Researcher: The target is a DinB-like domain-containing protein from Bacillaceae, possibly one domain of it: MAEAIFEQLRFTRAYTLRALSSISKEVVDVIPAGFNNNIRWNAGHVLGAYEQLLYTNTGETGQLSKDFIDFFKGGTKPSDWQEEPPAYEEIITLLEQQVEQVISTYEGRLDEVIPKEMKLGSFEIKTVRDMISFNIFHEGLHTGLINGLKRSLGK

The starting design is a 64-residue minibinder: SEPLDYILFFAPMAGIEVSEEDERELARIARRIAREAGSEFELYIRLEEAANDFIARERRRRAQ

Co-folded model of the target and the binder:
């Protein structure tokens, strides 16, 4: 399907994956001065946000376990992790797979009204389309943070 | 306000109730961040961080 929002979703995820592709595993856990998190957390947070913000609001279960999401959901920090987080390679693999899962789930449902209407200034989130649009913005924001982390680390 | 709306977006998604007192506190925080942020990028990152700090505080309060 050639829906513009799904094309934007594919573009955005490709941008995220490109930002993540040149980073050594030894660096992804570093929290540089001035930052509250690291690259691994941001990658996992992007992945989990689609499930927590989109799937949850449309009655979908998603593909990630609760234990997986609990490392990266809002209100978590890598400095507070009590157990080994999911492997970076696992997060990358799931990021590579997620876009087509989202598109498959929501094909034909973009105008479906979500149960809880939200406003973010002039941006009203009323439909699945609106929530995907927010997730695209949010992913872009966190990929910007990933790039900031990379610059701080000389990468 | 738009900065406060952005903070409040995240708390219900995390299953956290926001009291009127908490909303007033978050509004003050949102206004400070809006005054201090040097870019739109910094603004939204800091607003999300403020929401996350509130969520984390509420989770600790609910823990035994």
């Amino acid at each position: 399907m050639a829906e513009a929002i799904f094309e934007q979703l594919r573009f955005t995820r490709a941008y995220t994956l490109r930002a993540l592709s040149s980073i050594s595993k030894e660096v992804v856990d570093v929290i540089p001065a001035g930052f509250n998190n690291n690259i691994r957390w941001n990658a996992g947070h992007v992945l989990g946000a689609y499930e927590q913000l989109l799937y949850t609001n449309t009655g979908e279960t998603g593909q990630l376990s609760k234990d997986f999401i609990d490392f990266f959901k809002g209100g978590t920090k890598p400095s507070d992790w009590q157990e080994e987080p999911p492997a970076y390679e696992e997060i990358i693999t799931l990021l590579e797979q997620q876009v087509e899962q989202v598109i498959s789930t929501y094909e034909g449902r973009l105008d479906e009204v979500i149960p809880k209407e939200m406003k973010l200034g002039s941006f009203e989130i009323k439909t699945v389309r609106d929530m995907i649009s927010f997730n695209i913005f949010h992913e872009g924001l966190h990929t910007g943070l990933i790039n900031g982390l990379k610059r701080s680390l000389g990468k | 306000s738009e900065p406060l709306d952005y903070i409040l977006f995240f708390a219900p998604m995390a299953g956290i109730e926001v009291s009127e007192e908490d909303e007033r506190e978050l509004a003050r925080i949102a206004r400070r961040i809006a005054r201090e942020a040097g870019s739109e990028f910094e603004l939204y990152i800091r607003l999300e961080e403020a929401a996350n700090d509130f969520i984390a505080r509420e989770r600790r309060r609910r823990a035994q």

Where do they meet?

Modeller: The binder's first helix lies against a hydrophobic patch that includes the target's Leu53, Met118, Leu120 and Phe134. Its third helix runs from the target's Leu141 and Leu145, past a cluster of histidines, to a loop holding Lys73, Gly74 and Gly75. All structures and binding changes here are computed predictions, not laboratory measurements. Each variant is made from the best design so far, the incumbent, and compared with it.

Researcher: The binder's Tyr44, in the third helix, rests against the target's Phe137 and Leu141. Is predicted binding diminished in the Tyr44Glu variant?

Modeller: Yes, greatly, and no reliable bound arrangement emerges. Replacing a ring with a carboxylate probably removes hydrophobic contact and puts a charge where water can hardly reach it.

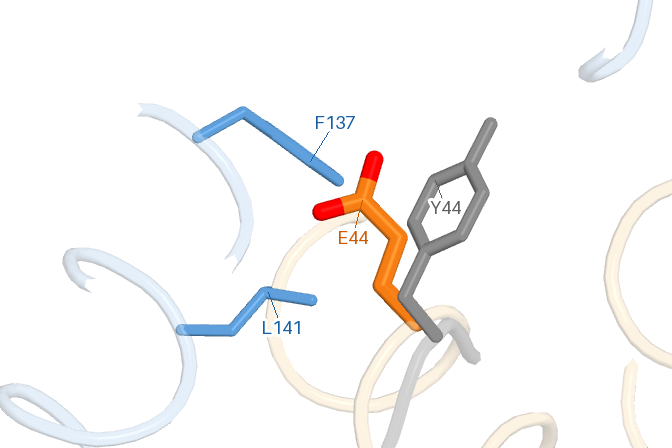
Tyr44Glu beside the target's Phe137 and Leu141, with the old side chain gray, the new one orange and target residues blue. Only one of the repeated predictions is pictured each time, with dashes for its possible hydrogen bonds; the discussion ignores those that don't recur across predictions.

Researcher: Glu20, in the binder's second helix, makes no lasting contact with the target. Does Glu20Pro impair modelled binding?

Modeller: No; it is left about intact. Pro20 also stays clear of the target, which may explain the tolerance, although the binder's Phe10 loses touch with the target's Phe134. The starting design remains the incumbent.

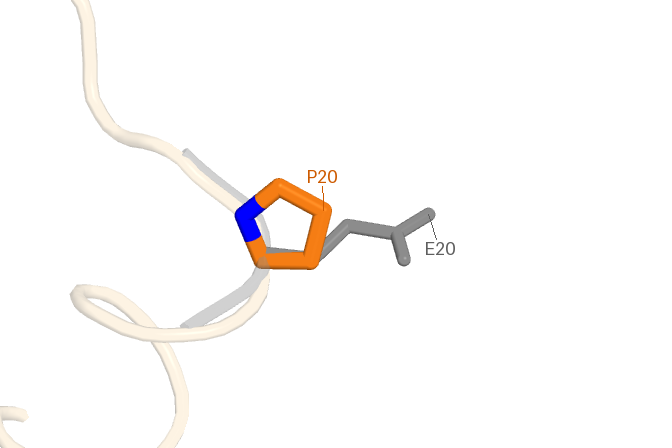
Glu20Pro, with no target residue near enough to draw.

Researcher: The binder's Glu49 hydrogen-bonds to Asn36 in a target loop. Tell me plainly whether Glu49Val helps or harms predicted binding.

Modeller: Harms. Valine only grazes Asn36, and the binder's Phe41 loses the target's Leu145. A short nonpolar side chain cannot supply the hydrogen bond, which is the likely cost.

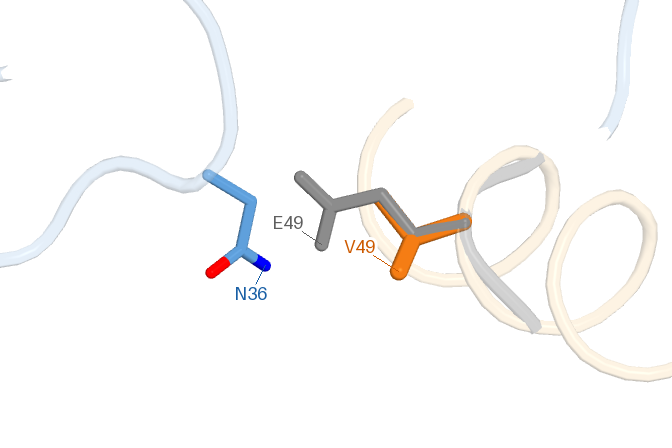
Glu49Val beside the target's Asn36.

Researcher: The binder's Ile45 sits against the target's Leu141 and Leu145. Is modelled binding diminished with Ile45Leu?

Modeller: No, it is essentially undiminished. Leucine meets the same residues, though Phe41 again loses Leu145. Either aliphatic shape seems to suit this surface, and the incumbent keeps isoleucine.

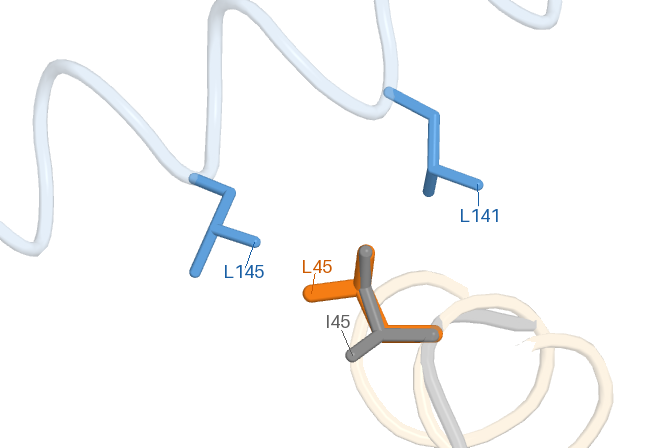
Ile45Leu with the target's Leu141 and Leu145.

Researcher: The binder's Glu48 hydrogen-bonds to the target's His45, His138 and His142. Does Glu48Lys impair predicted binding?

Modeller: Yes, severely; the binder can no longer be placed with confidence. A carboxylate can accept hydrogen bonds from several histidines at once. Lysine is longer, positive and only a donor, so it probably cannot fit that arrangement.

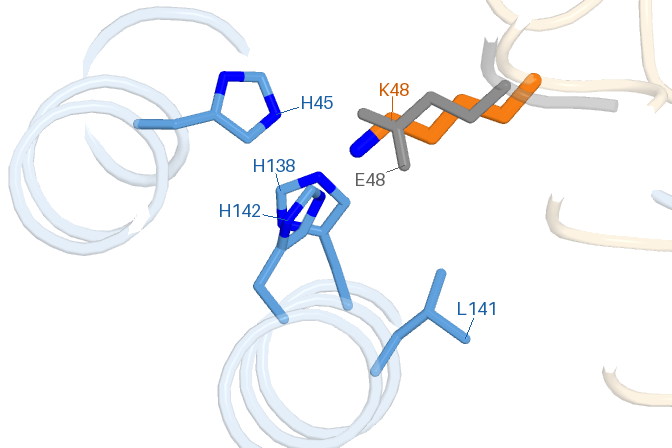
Glu48Lys among the target's His45, His138, Leu141 and His142.

Researcher: Glu2, at the start of the binder's first helix, touches the target's Gly121. Does Glu2Leu help or harm in the predictions?

Modeller: Helps, and this variant becomes the incumbent. Leu2 keeps Gly121 and adds the target's Leu120, which the binder's Asp5 now meets too, while Phe10 loses the target's His138. Leucine likely extends the hydrophobic interface along this strand better than a charged residue can.

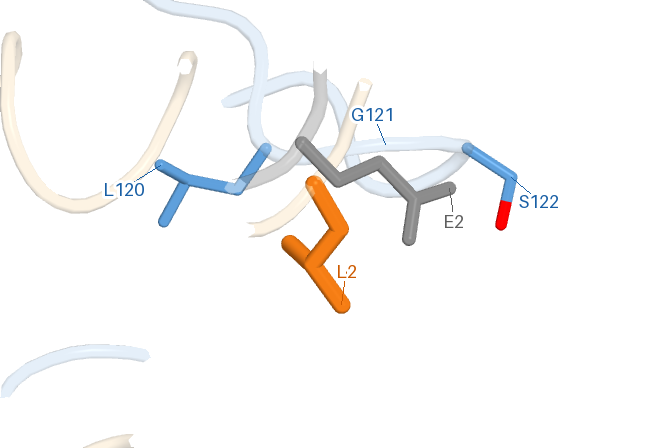
Glu2Leu near the target's Leu120, Gly121 and Ser122.

Researcher: Now Leu2Glu reverses that substitution beside Leu120 and Gly121, together with Gly38Pro in a binder loop that has no stable target contact. Is predicted binding diminished?

Modeller: Yes, diminished, so Leu2 and Gly38 stay. Glu2 reaches only Gly121, Pro38 finds no partner, and Phe10 regains His138. Losing the Leu120 contact fits the previous result, but the proline may contribute as well.

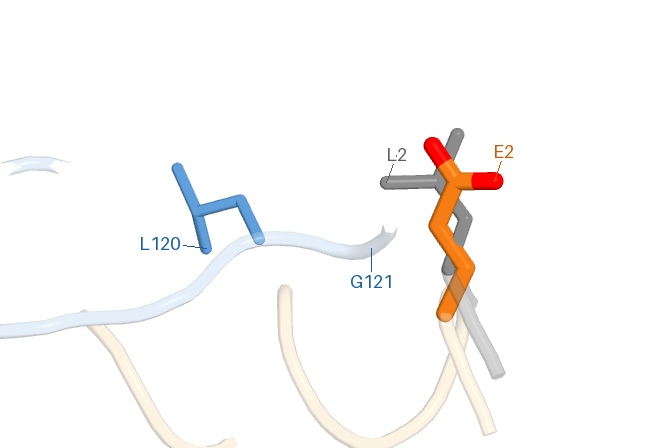
Leu2Glu beside the target's Leu120 and Gly121.

Researcher: The binder's Ala11 has no regular target partner, while its Asn52 lies against the target's Gly74 and Gly75 and hydrogen-bonds to the Gly75 backbone. Do Ala11Val and Asn52Asp together impair modelled binding?

Modeller: No, they improve it, and both enter the incumbent. Val11 stays off the target and Asp52 keeps the asparagine's contacts. Elsewhere, the binder's Phe10 gains His138 and its Met13 gains Asn57, while its Tyr6 loses Leu120. These shifts offer no clear explanation, and neither substitution can be credited alone.

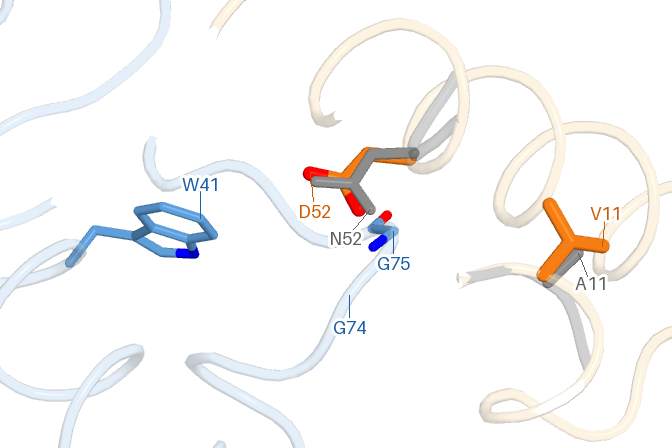
Asn52Asp and Ala11Val, with the target's Trp41, Gly74 and Gly75.

Researcher: The binder's Arg59 leans on the target's Lys73, despite their like charges, and hydrogen-bonds to the Gly74 backbone. Tell me plainly whether Arg59Asn helps or harms predicted binding.

Modeller: Harms. Asn59 keeps no consistent contact with the target. Arginine's reach and backbone hydrogen bond apparently outweigh the repulsion.

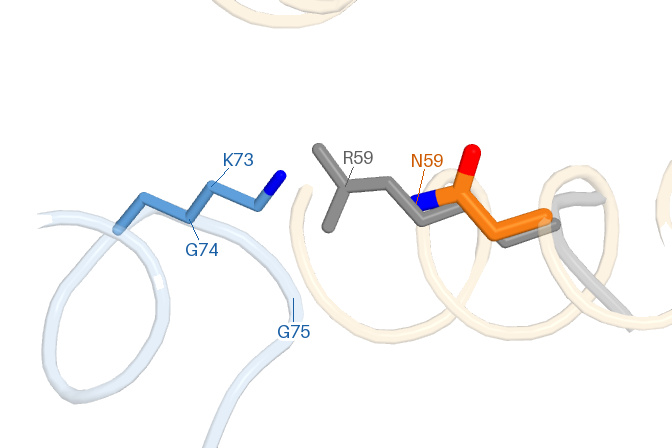
Arg59Asn near the target's Lys73, Gly74 and Gly75.

Researcher: Back to the binder's Tyr44, against Phe137 and Leu141. Is expected binding diminished in the Tyr44Phe variant?

Modeller: No, it is about the same, and tyrosine stays. Phenylalanine keeps both contacts. Alongside the glutamate result, this suggests that the hydrophobic ring matters and the hydroxyl is dispensable.

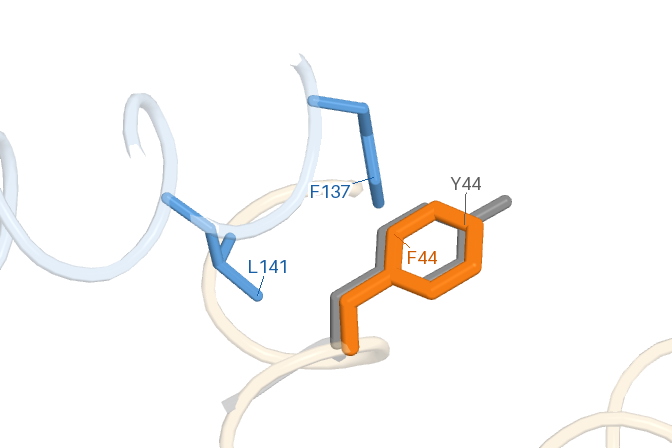
Tyr44Phe against the target's Phe137 and Leu141.

Researcher: The binder's Asp52 contacts Gly74 and Gly75, with that backbone hydrogen bond, and its Ile55 touches Gly75. Do Asp52Ser and Ile55Tyr impair predicted binding?

Modeller: Yes, heavily. Ser52 keeps the hydrogen bond but loses Gly74. Tyr55 touches Gly75 and hydrogen-bonds to Lys73, which Arg59 no longer leans on. The binder's Met13 also trades the target's Asn57 and Met118 for Gln52. The bulky ring may shift the binder, but its effect cannot be separated from the serine's.

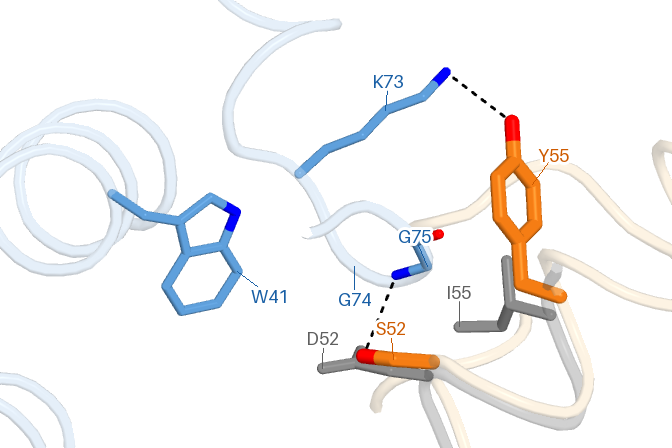
Asp52Ser and Ile55Tyr with the target's Trp41, Lys73, Gly74 and Gly75.

Researcher: Pro12, within the binder's first helix, has no persistent target contact. Does Pro12Leu help or harm modelled binding?

Modeller: Helps, giving a new incumbent. Leu12 reaches the target's Met118, although Met13 loses Asn57. The added hydrophobic contact is a plausible cause, and replacing proline may also steady the helix by restoring a backbone hydrogen bond donor.

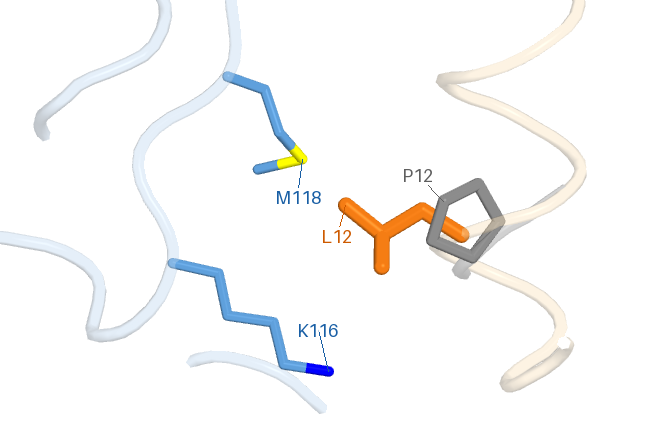
Pro12Leu near the target's Lys116 and Met118.

Researcher: The binder's Leu2 touches Leu120 and Gly121, and its Tyr6 rests on the target's Phe134 and Phe137. Is predicted binding diminished with Leu2Phe plus Tyr6Arg?

Modeller: Yes, sharply. Phe2 keeps the leucine's partners, but Arg6 merely brushes the hydrophobic residues around it. The binder's Asp5 loses Leu120 and a hydrogen bond to the Gly121 backbone, and its Ile45 loses Leu145. A charge on this aromatic surface is the likelier problem, though neither substitution is tested alone.

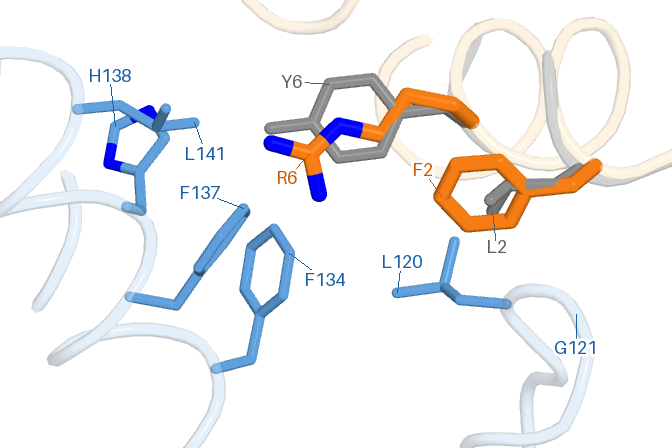
Tyr6Arg and Leu2Phe with the target's Leu120, Gly121, Phe134, Phe137, His138 and Leu141.

Researcher: At that same position, against Phe134 and Phe137, does Tyr6Phe impair modelled binding?

Modeller: No; it is virtually intact, and the incumbent is unchanged. Phe6 meets both target rings, so here too the hydroxyl seems to add little.

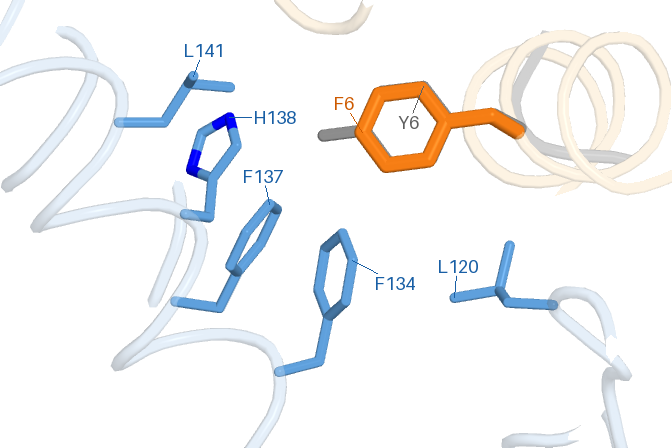
Tyr6Phe among the target's Leu120, Phe134, Phe137, His138 and Leu141.

Researcher: Phe41, early in the binder's third helix, covers the target's Leu141, Gly144 and Leu145. Tell me plainly whether Phe41Pro helps or harms predicted binding.

Modeller: Harms. Proline retains only a glancing contact with Leu141. Glycine leaves a shallow space on the target's helix, which a large ring can presumably fill and proline cannot.

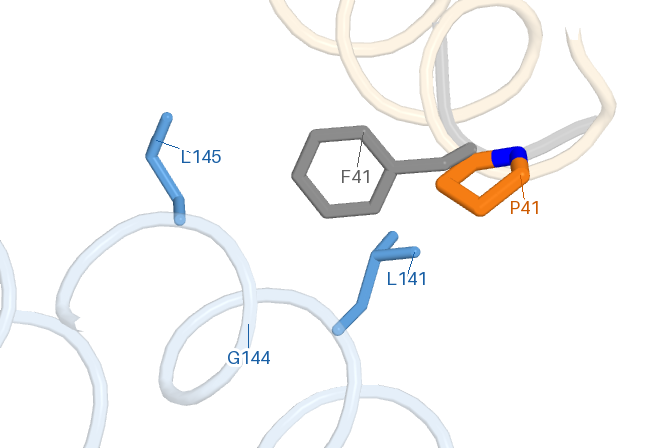
Phe41Pro beside the target's Leu141, Gly144 and Leu145.

Researcher: The binder's Phe9 nestles among the target's Leu53, Met118, Leu120, Ile125, Met131 and Phe134, and its Phe10 touches Phe134 and His138. Is predicted binding diminished with Phe9Asp plus Phe10Ala?

Modeller: Yes, drastically, with no dependable model of the complex. The pair removes both rings and aims a charge at a hydrophobic pocket. Either change could be costly, and their shares are unknown.

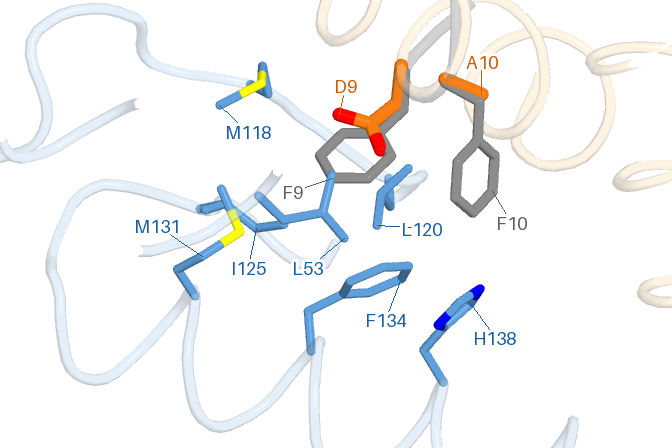
Phe9Asp and Phe10Ala laid onto the earlier design's pose, with the target's Leu53, Met118, Leu120, Ile125, Met131, Phe134 and His138.

Researcher: In the incumbent, Ile55 lies against both Gly74 and Gly75 of the target. Does Ile55Leu impair expected binding?

Modeller: Yes, it is impaired. Leu55 holds Gly74 but loses Gly75. Glycines expose bare backbone, and isoleucine, which branches closer to its own backbone, may fit that surface more snugly. The same swap is neutral at binder position 45, so its effect depends on the surroundings.

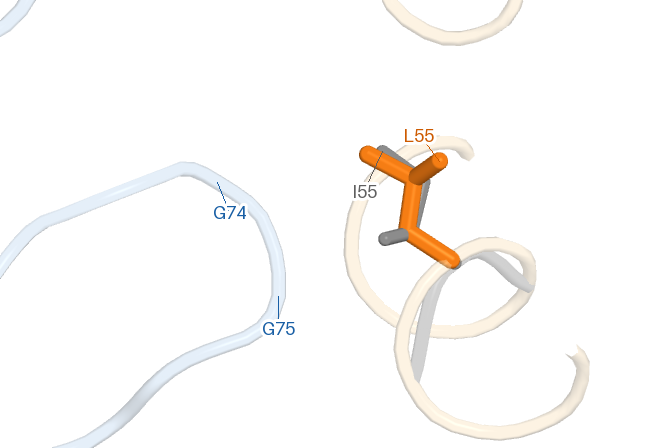
Ile55Leu beside the target's Gly74 and Gly75.

Researcher: Returning to Phe9 in its hydrophobic pocket, does Phe9Val help or harm predicted binding?

Modeller: Harms, by a wide margin. Valine reaches only Met118 and Phe134. The binder's Tyr6 gains Leu120, its Glu48 shifts its packing from His138 to His142, and its Glu49 loses the hydrogen bond to Asn36. Being nonpolar seems insufficient here; the side chain probably has to fill the pocket.

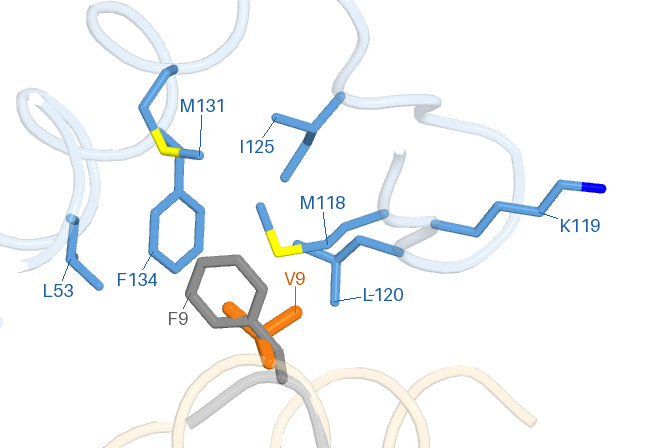
Phe9Val among the target's Leu53, Met118, Lys119, Leu120, Ile125, Met131 and Phe134.

Researcher: The binder's Ile55 contacts Gly74 and Gly75, while its Ala56 just skims Gly75. Is modelled binding diminished with Ile55Phe plus Ala56Ile?

Modeller: Yes, greatly. Ile56 meets Gly75, but Phe55 hardly reaches Gly74, and Arg59 loses both Lys73 and its hydrogen bond to Gly74. A new backbone hydrogen bond from the binder's Leu12 to the target's Lys116 does not compensate. The combined bulk may lever the helix off the loop, though neither substitution is isolated.

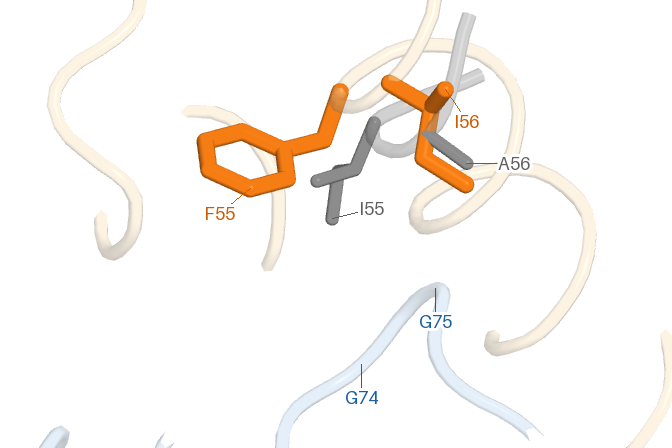
Ile55Phe and Ala56Ile beside the target's Gly74 and Gly75.

Researcher: Which design is best overall?

Modeller: The one carrying Glu2Leu, Ala11Val, Pro12Leu and Asn52Asp. It is predicted to bind far better than the start, with a confidently modelled interface.

Its sequence is: SLPLDYILFFVLMAGIEVSEEDERELARIARRIAREAGSEFELYIRLEEAADDFIARERRRRAQ

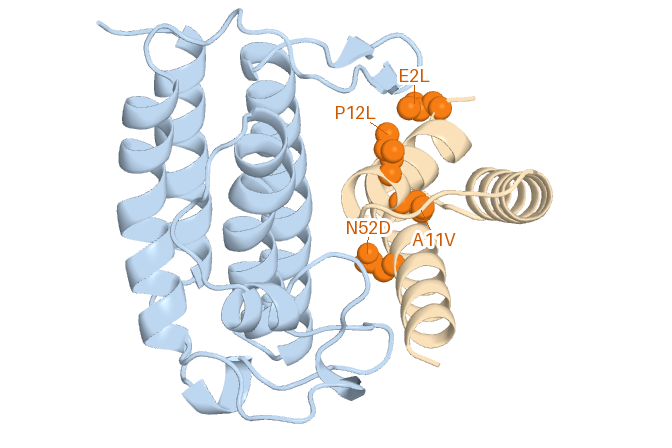
The final complex, with the target pale blue, the binder pale orange and side chains that differ from the start as orange spheres.

Researcher: What does this target want from a binder?

Modeller: The predictions favor hydrophobic anchors around a polar center. On the binder's first helix, Phe9 fills the main pocket with Phe10 and Met13 alongside, tyrosine or phenylalanine serves at position 6, and leucines at 2 and 12 extend coverage to the target's Leu120 and Met118. On the third helix, they favor Phe41, an aromatic ring at 44, and isoleucine or leucine at 45, all around the target's Leu141.

The binder's Glu48 suits the histidine cluster, and its Glu49 suits Asn36. At the target's glycine loop, the favored binder residues are Ile55, the long-reaching Arg59, and Asp52, whose gain comes only in company with Val11.

The predictions disfavor charges on the hydrophobic patches, smaller side chains at 9 or 41, lysine at 48, and giving up the hydrogen bonds at 49 or 59. At the glycine loop, even leucine at 55 is a setback, and both combinations that put an aromatic ring there fare far worse.